A tyrosine on a strand of the VCBS repeat protein from Actinokineospora lay at the heart of the site considered here, with several side chains from a nanobody's CDR3 loop gathered against it. Every structure, contact and verdict on binding below came from computational prediction, not from measurement.

Target sequence: MATRRILGVLGATAALTLTLVSPASAGARNAPFSGDVDGDGLADVVTLGPEGSTCSLTIAHGLPGGGYGTATTYTYPNPTTGPLCGDMGEVVDLGGDGTNEIVTTDYDAYSTSDAFYVLRQTGPTTVAVISKQYGDIMPNIIWQRDFNHDGRVDICTWTDQGLGVNYYLNTESGGLSWIYDDPGGC

Starting nanobody: DVQLVESGGGLVQPGGSLRLSCAASGDISNIQRIGWYRQAPGKQRELVATIASDGITRYADSVKGRFTISRDNAKNTVYLQMNSLRPEDTAVYYCNAIKKLDDWNNDQYWGQGTLVTVSS

Predicted complex (target, then binder):
Amino acid sequence: MATRRILGVLGATAALTLTLVSPASAGARNAPFSGDVDGDGLADVVTLGPEGSTCSLTIAHGLPGGGYGTATTYTYPNPTTGPLCGDMGEVVDLGGDGTNEIVTTDYDAYSTSDAFYVLRQTGPTTVAVISKQYGDIMPNIIWQRDFNHDGRVDICTWTDQGLGVNYYLNTESGGLSWIYDDPGGC
Amino acid sequence: DVQLVESGGGLVQPGGSLRLSCAASGDISNIQRIGWYRQAPGKQRELVATIASDGITRYADSVKGRFTISRDNAKNTVYLQMNSLRPEDTAVYYCNAIKKLDDWNNDQYWGQGTLVTVSS
């Protein structure tokens, strides 16, 4: 399997992806990102939608012969009290079972104590918010680590505002829990 | 189910000091941290300082060395001591609490804010 970095919008290498334990991912707001959302071994492309009381995203699923199918739009209730929706994200296998979640955050500080959400596709046109974690300042860098060494991927984030790193523990129940104290290993 | 009430704002000259208070009441179990935010006219709200349930504090770079956050557990009150105040510290200051609900979710609560004006 090639170890090349996969560029966000451009096509994924075939058969890959196995599980991307991504290195640190820094995205532009609302830029597409990729990962195997439906667990079929083919990278999909996710694009986060605009702000509103209802949030949205699109997923274009990878095809066995290469390329992507028609993008499908999914909506979910805005899990915060503000108008802002997630505009940065990453595909992560939180369960370790090859079925991936979308973690997302709003980089714009207008959400005030800034939220980090986990989204899961629950049907052909449905997405659910399965976890919501407020933290101090929304990150502009997200990366994956197993920082408590339990075999499950956890999430580290960083912000350029001097308040440090936020840590989100992948619990045995399959959700993310915000940890204020530095656990080490990020 | 958490109520936060700020007090202590006012008018102060540059170089002066002020102490803000945030009194917490209601179901205050499982608060992970309390923080102070501020919002100046025409600017975005920004985080100023936080104090976690274990007492660890963090500060924005713009206030390090001048502001101190502290807690009085007996009164369920968090304080922001602001020294060496500057005109750019003028803002409405808000108290915020983050409370753990379960393994998957937390929530936040806001006070109504207290105005600090630093002006000669």

With each chain numbered sequentially rather than by an antibody scheme, that tyrosine was the target's Y134. The binder's CDR3 ran along target residues I130 to G135, its CDR1 and CDR2 met target W178 and Y180, and its framework reached target T112, D136 and I137. Each step mutated the parent sequence, meaning the best binder design up to that point.

Step 1 combined D103N and D107P in CDR3. Binder D103 had only grazed the target around S173 and L176, and D107 had brushed target Y134. The pair underperformed badly in silico, and no reliable pose emerged. Such faint contacts did not explain the loss, though proline may have distorted the loop.

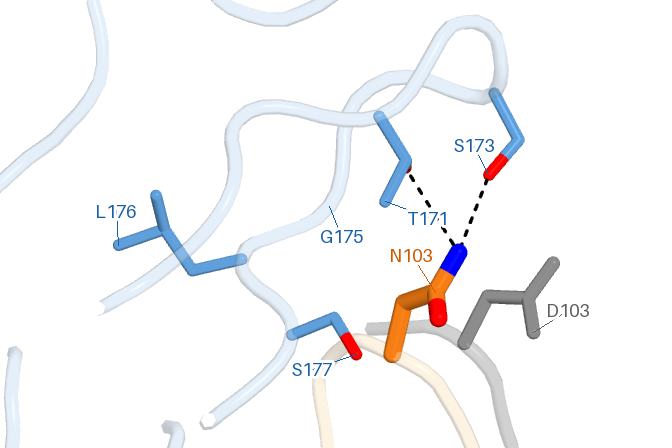
D103N is shown with the old side chain in gray, the new one in orange, and target residues including S173 and L176 in blue. Only one of the repeated predictions is pictured each time, with dashes for its possible hydrogen bonds; the text counts only contacts that most of the models share.

Step 2 made Q108P, replacing a CDR3 glutamine that rested against target Y134. The predicted effect was strongly negative, and the binder could not be placed with confidence. Proline probably gave up that packing while restricting the loop's backbone.

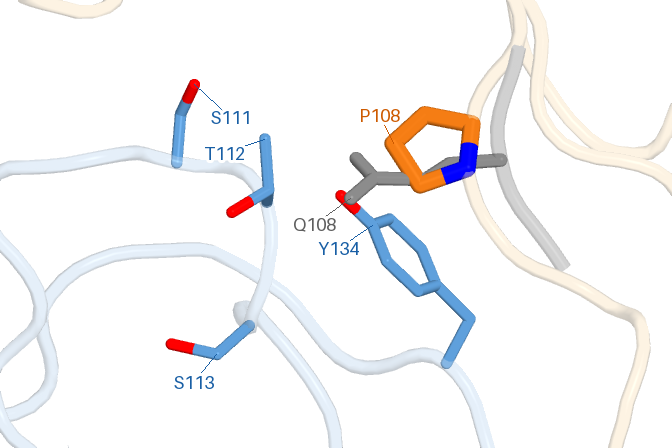
Q108P is shown with target S111, T112, S113 and Y134.

Step 3 tried N106I. This CDR3 asparagine paired its backbone with that of target K132, lay against Q133 and Y134, and hydrogen-bonded through its side chain to the Y134 backbone. The variant was predicted to bind far more weakly and had no dependable pose. Isoleucine cannot make that side-chain bond, which was a likely cause.

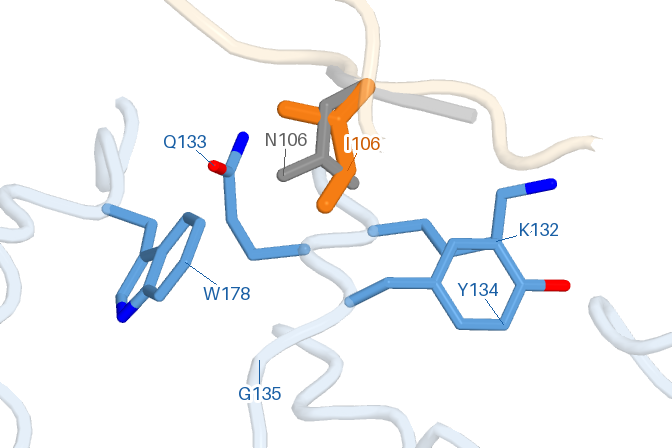
N106I is overlaid on the parent's pose beside target K132, Q133 and Y134.

In step 4, N106V put a smaller branched residue in place of the same asparagine beside target Y134. It was far inferior by the score, with no convincing placement. Valine's compactness suggested that lost polarity mattered more than added bulk.

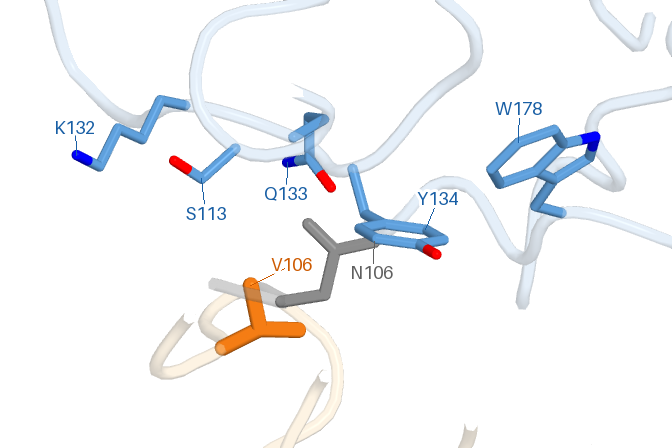
N106V appears with target K132, Q133, Y134 and W178.

Step 5 paired N96L, at a CDR3 position without lasting target contact, with N106Y, at the asparagine bonded to the target strand. Together they were predicted to be very harmful, and the complex was left uncertain. Tyrosine's hydroxyl probably lay too far out to replace the amide, although N96L may also have contributed.

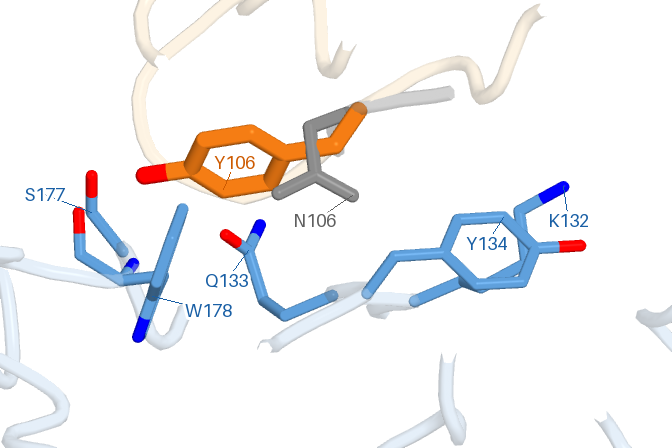
N106Y is laid onto the parent's pose near target Q133, Y134 and W178.

Step 6 introduced W104L and N106F. Binder W104 had leaned on target I130 and G175, while N106 held the backbone of target Y134. Predicted binding was much weaker, and no trustworthy pose was found. Either the smaller side chain at 104 or the nonpolar ring at 106 could have been responsible.

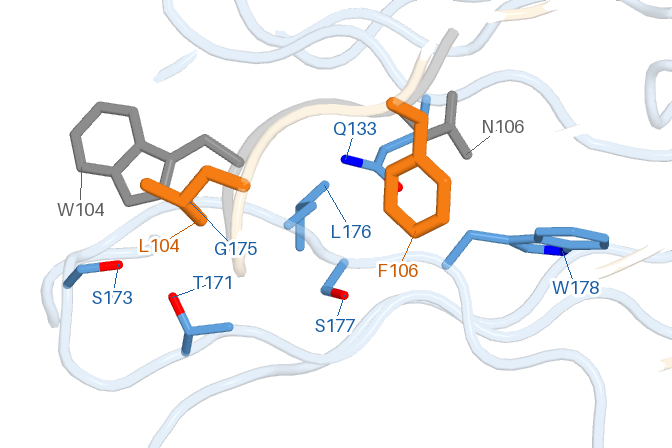
W104L and N106F are superimposed on the parent's pose with target Q133, G175 and W178.

Step 7 tested N106L, exchanging the asparagine against target Q133 and Y134 for a residue of similar shape. It underperformed by a wide margin in silico and yielded no settled complex. Shape without hydrogen bonding was apparently not enough, since covering a polar backbone group without supplying a partner is costly.

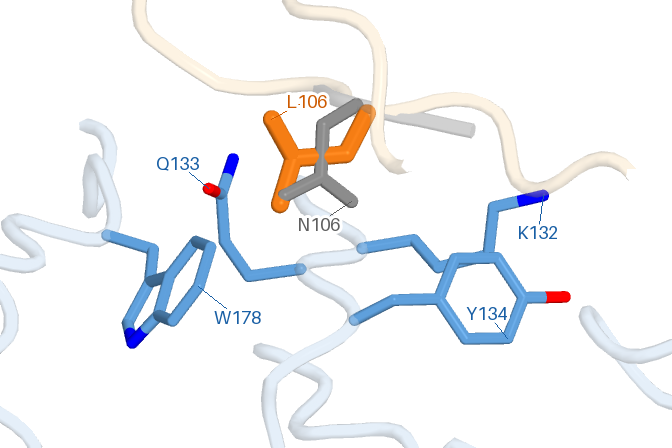
N106L is set on the parent's pose beside target K132, Q133 and Y134.

Step 8 made N105S, shortening a CDR3 side chain that hydrogen-bonded to the backbone of target K132. The predicted effect was negative. Serine only skimmed target K132 and Q133, probably because it was too short to keep the bond. Elsewhere, binder R58 gained a bond to target V165, while binder Y37 and R45 lost their holds on target D136 and T112.

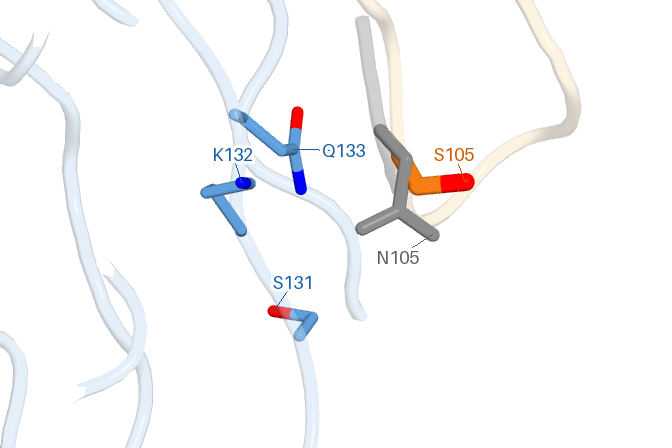
N105S is shown with target S131, K132 and Q133.

Step 9 combined Q32E in CDR1 with N106T. Binder Q32 had lain against target W178 and bonded to its backbone, much as N106 did with target Y134. The pair outperformed the starting design in silico and became the parent sequence.

Binder E32 now touched and hydrogen-bonded to target Y180, while T106 kept the bonds to the backbones of target K132 and Y134. Threonine resembles valine but carries a hydroxyl, which likely explained why it was tolerated. Binder E46 and L47 also engaged target Q161, binder R45 moved from target T112 to I137, and binder R33 and Y37 lost their bonds to target D136. Neither mutation could be credited alone.

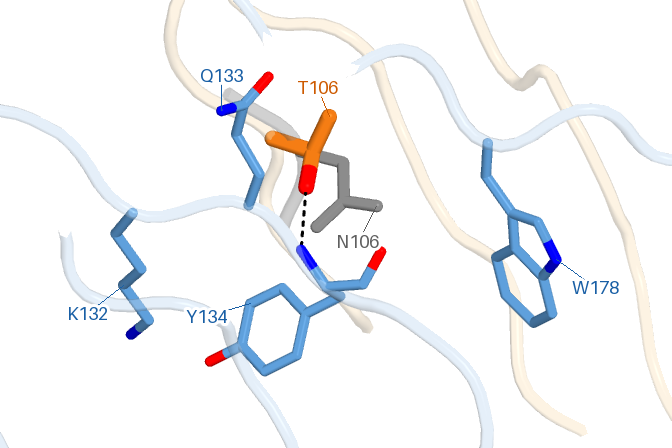
N106T appears beside target K132, Q133, Y134 and W178.

Step 10 reversed a charge with D107R, where the aspartate lightly touched target Y134. The mutation was predicted to be harmless but no help, and it was not kept. Arginine made equally faint contact, which may explain the indifference. Binder R58 meanwhile traded its bonds to the backbones of target L163 and V165 for one to Y180.

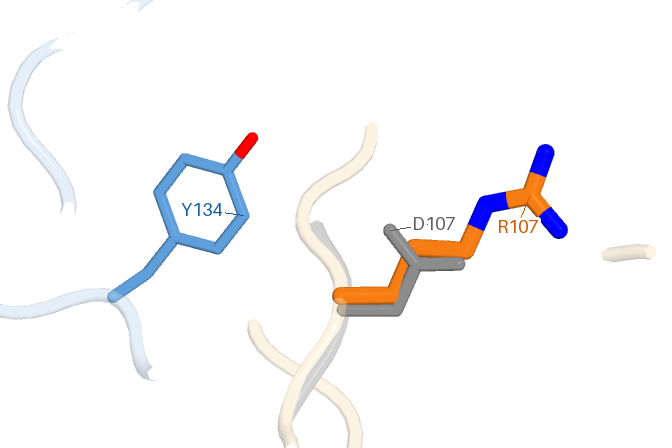
D107R is shown next to target Y134.

Step 11 tried N105W, at an asparagine that now touched target S131 as well as bonding to the K132 backbone. The variant was predicted to bind more tightly, so W105 joined E32 and T106 in the parent sequence. The tryptophan spread across target I130, S131 and K132 and hydrogen-bonded to the I130 backbone, while binder W104 and T106 gained bonds to the backbone of target K132. An indole offers both a broad surface and a hydrogen-bond donor, and it plausibly seated the loop more firmly along the strand.

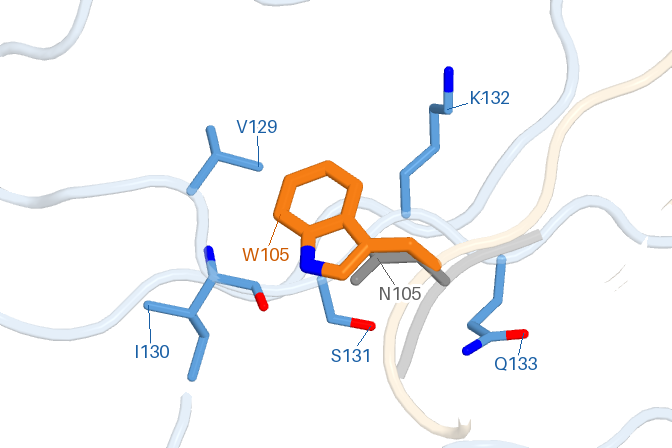
N105W is shown with target residues V129 through Q133.

Step 12 made D103S. In this parent, the aspartate touched and hydrogen-bonded to target S173, and its backbone bonded to target Q133. The result was inferior by the score. Serine made only glancing contacts, and binder W104 lost its bond to the target S173 backbone while settling against target L94 and G175. The longer, charged aspartate may have helped position its neighbor.

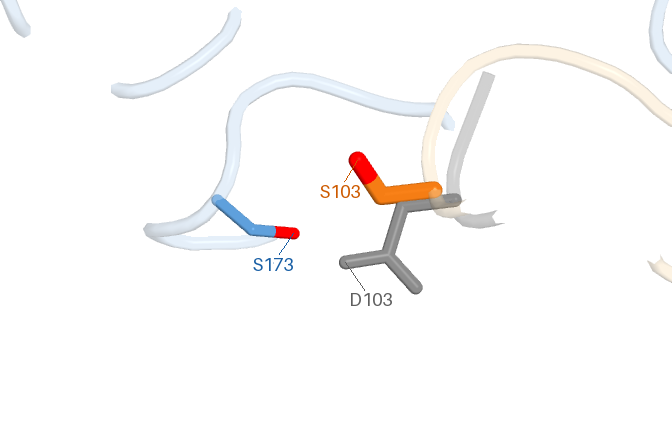
D103S appears with target S173.

Step 13 brought together D102N and Q108W. Binder D102 had no consistent target partner, whereas Q108 lay against target Y134 and now bonded to the backbone of target T112. The combination was predicted to be harmful. N102 remained unengaged, and W108 covered target Y134 and I137 without the hydrogen bond. Binder R45 lost contact with target T112 and I137, perhaps crowded out by the ring, though the two mutations were not separated.

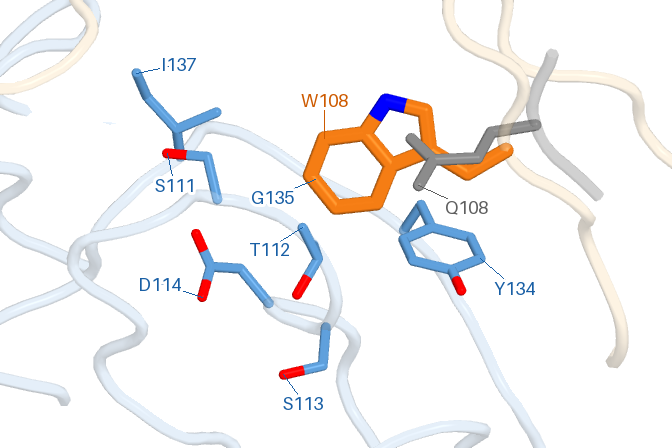
Q108W is shown among target T112, Y134 and I137.

Step 14 combined I98V and Q108E. Binder I98 in CDR3 spanned target Y134 and W178, and Q108 linked target T112 and Y134. This variant was predicted to bind much more weakly. V98 no longer reached target W178, and E108 bonded to the target S113 backbone but left Y134. Binder E46 and L47 also released target Q161. Thinner packing around the two aromatic rings was a plausible cause, with each mutation's share unknown.

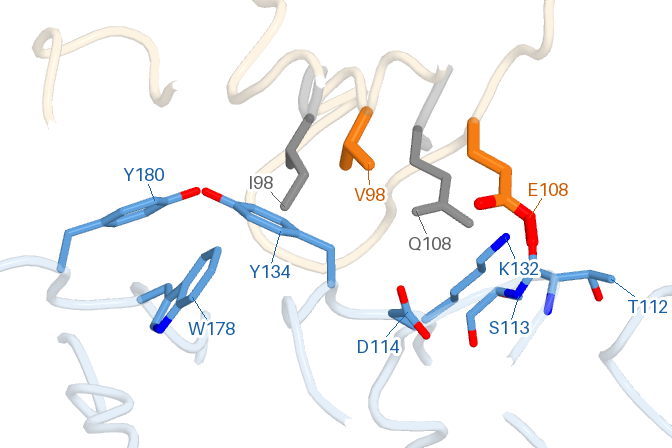
Q108E and I98V appear with target T112, S113, Y134 and W178.

Step 15 tested T106L, replacing the threonine whose hydroxyl bonded to the backbones of target K132 and Y134. The predicted effect was severely negative, with no credible pose. Even with W105 alongside, this position seemed to need a polar group.

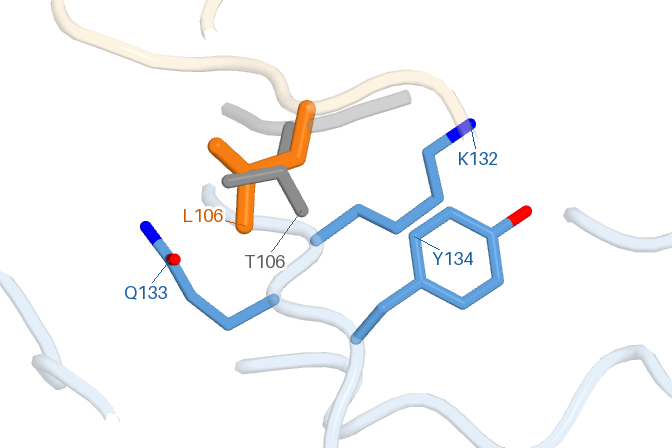
T106L is overlaid on the parent's pose with target K132, Q133 and Y134.

Step 16 paired R58K in CDR2 with D107R. Binder R58 had bonded to target N166 and the backbones of L163 and V165, and binder D107 by now formed a salt bridge with target K132. The pair greatly underperformed in silico. K58 instead bonded to the target Y180 backbone and formed a salt bridge with target D182, while R107 merely brushed target Y134. Lysine probably could not reproduce arginine's spread of hydrogen bonds. However, D107R had been neutral only in a parent lacking the K132 salt bridge, so it could have shared the blame.

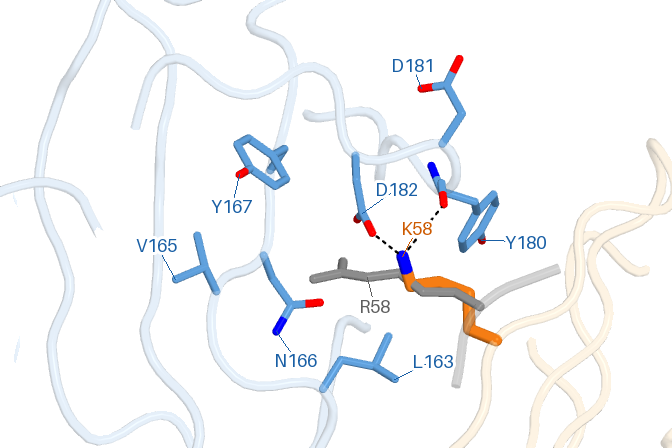
R58K is shown with target L163, V165, N166, Y180 and D182.

Step 17 introduced D103N and T106I, at the aspartate bonded to target S173 and the threonine bonded to the target strand. The variant was far inferior by the score, and its placement was unresolved. Loss of the hydroxyl fitted the earlier results at 106, while the effect of D103N alone remained unknown.

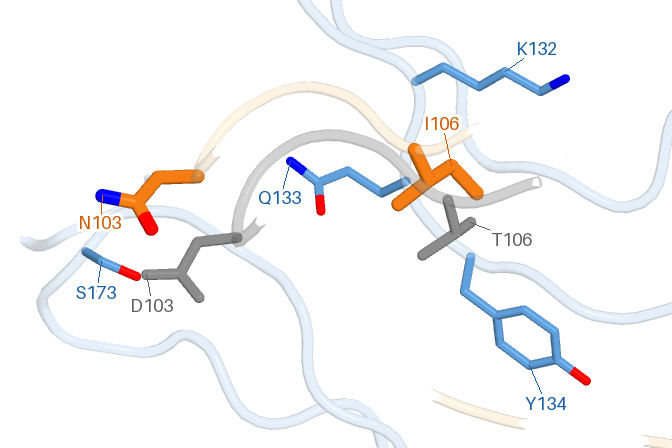
T106I and D103N are laid onto the parent's pose near target K132, Y134 and S173.

The best design was the one from step 11, carrying Q32E, N105W and N106T. It had a confidently modelled interface and was predicted to bind far more tightly than the starting nanobody.

Final sequence: DVQLVESGGGLVQPGGSLRLSCAASGDISNIERIGWYRQAPGKQRELVATIASDGITRYADSVKGRFTISRDNAKNTVYLQMNSLRPEDTAVYYCNAIKKLDDWWTDQYWGQGTLVTVSS

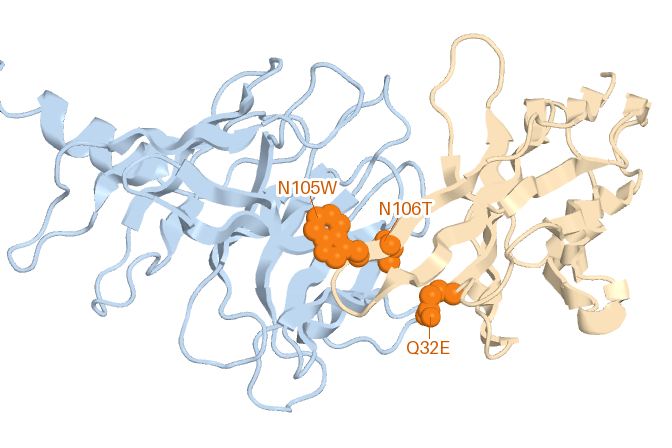
The whole final complex is shown with the target in pale blue, the binder in pale orange, and the side chains that differ from the start as orange spheres.

The predictions favored a binder whose CDR3 followed the target strand from I130 to Y134 and satisfied its backbone hydrogen bonds. Binder position 106 called for a small polar side chain, threonine or asparagine, whereas neighboring 105 did best with a tryptophan that both covered the strand and bonded to it. Around this core, the favored design kept binder D103 against target S173, W104 beside the strand, I98 and Q108 against target Y134, and R58 near target L163 to N166. Its E32 rested on target Y180. Of these supporting positions, only 103 and 108 were mutated alone, so the others were less firmly established.

The predictions argued against hydrophobic or aromatic residues at binder position 106, proline at 108, and serine at 103 or 105. More generally, they favored adding surface where the new side chain could still hydrogen-bond to the target's backbone.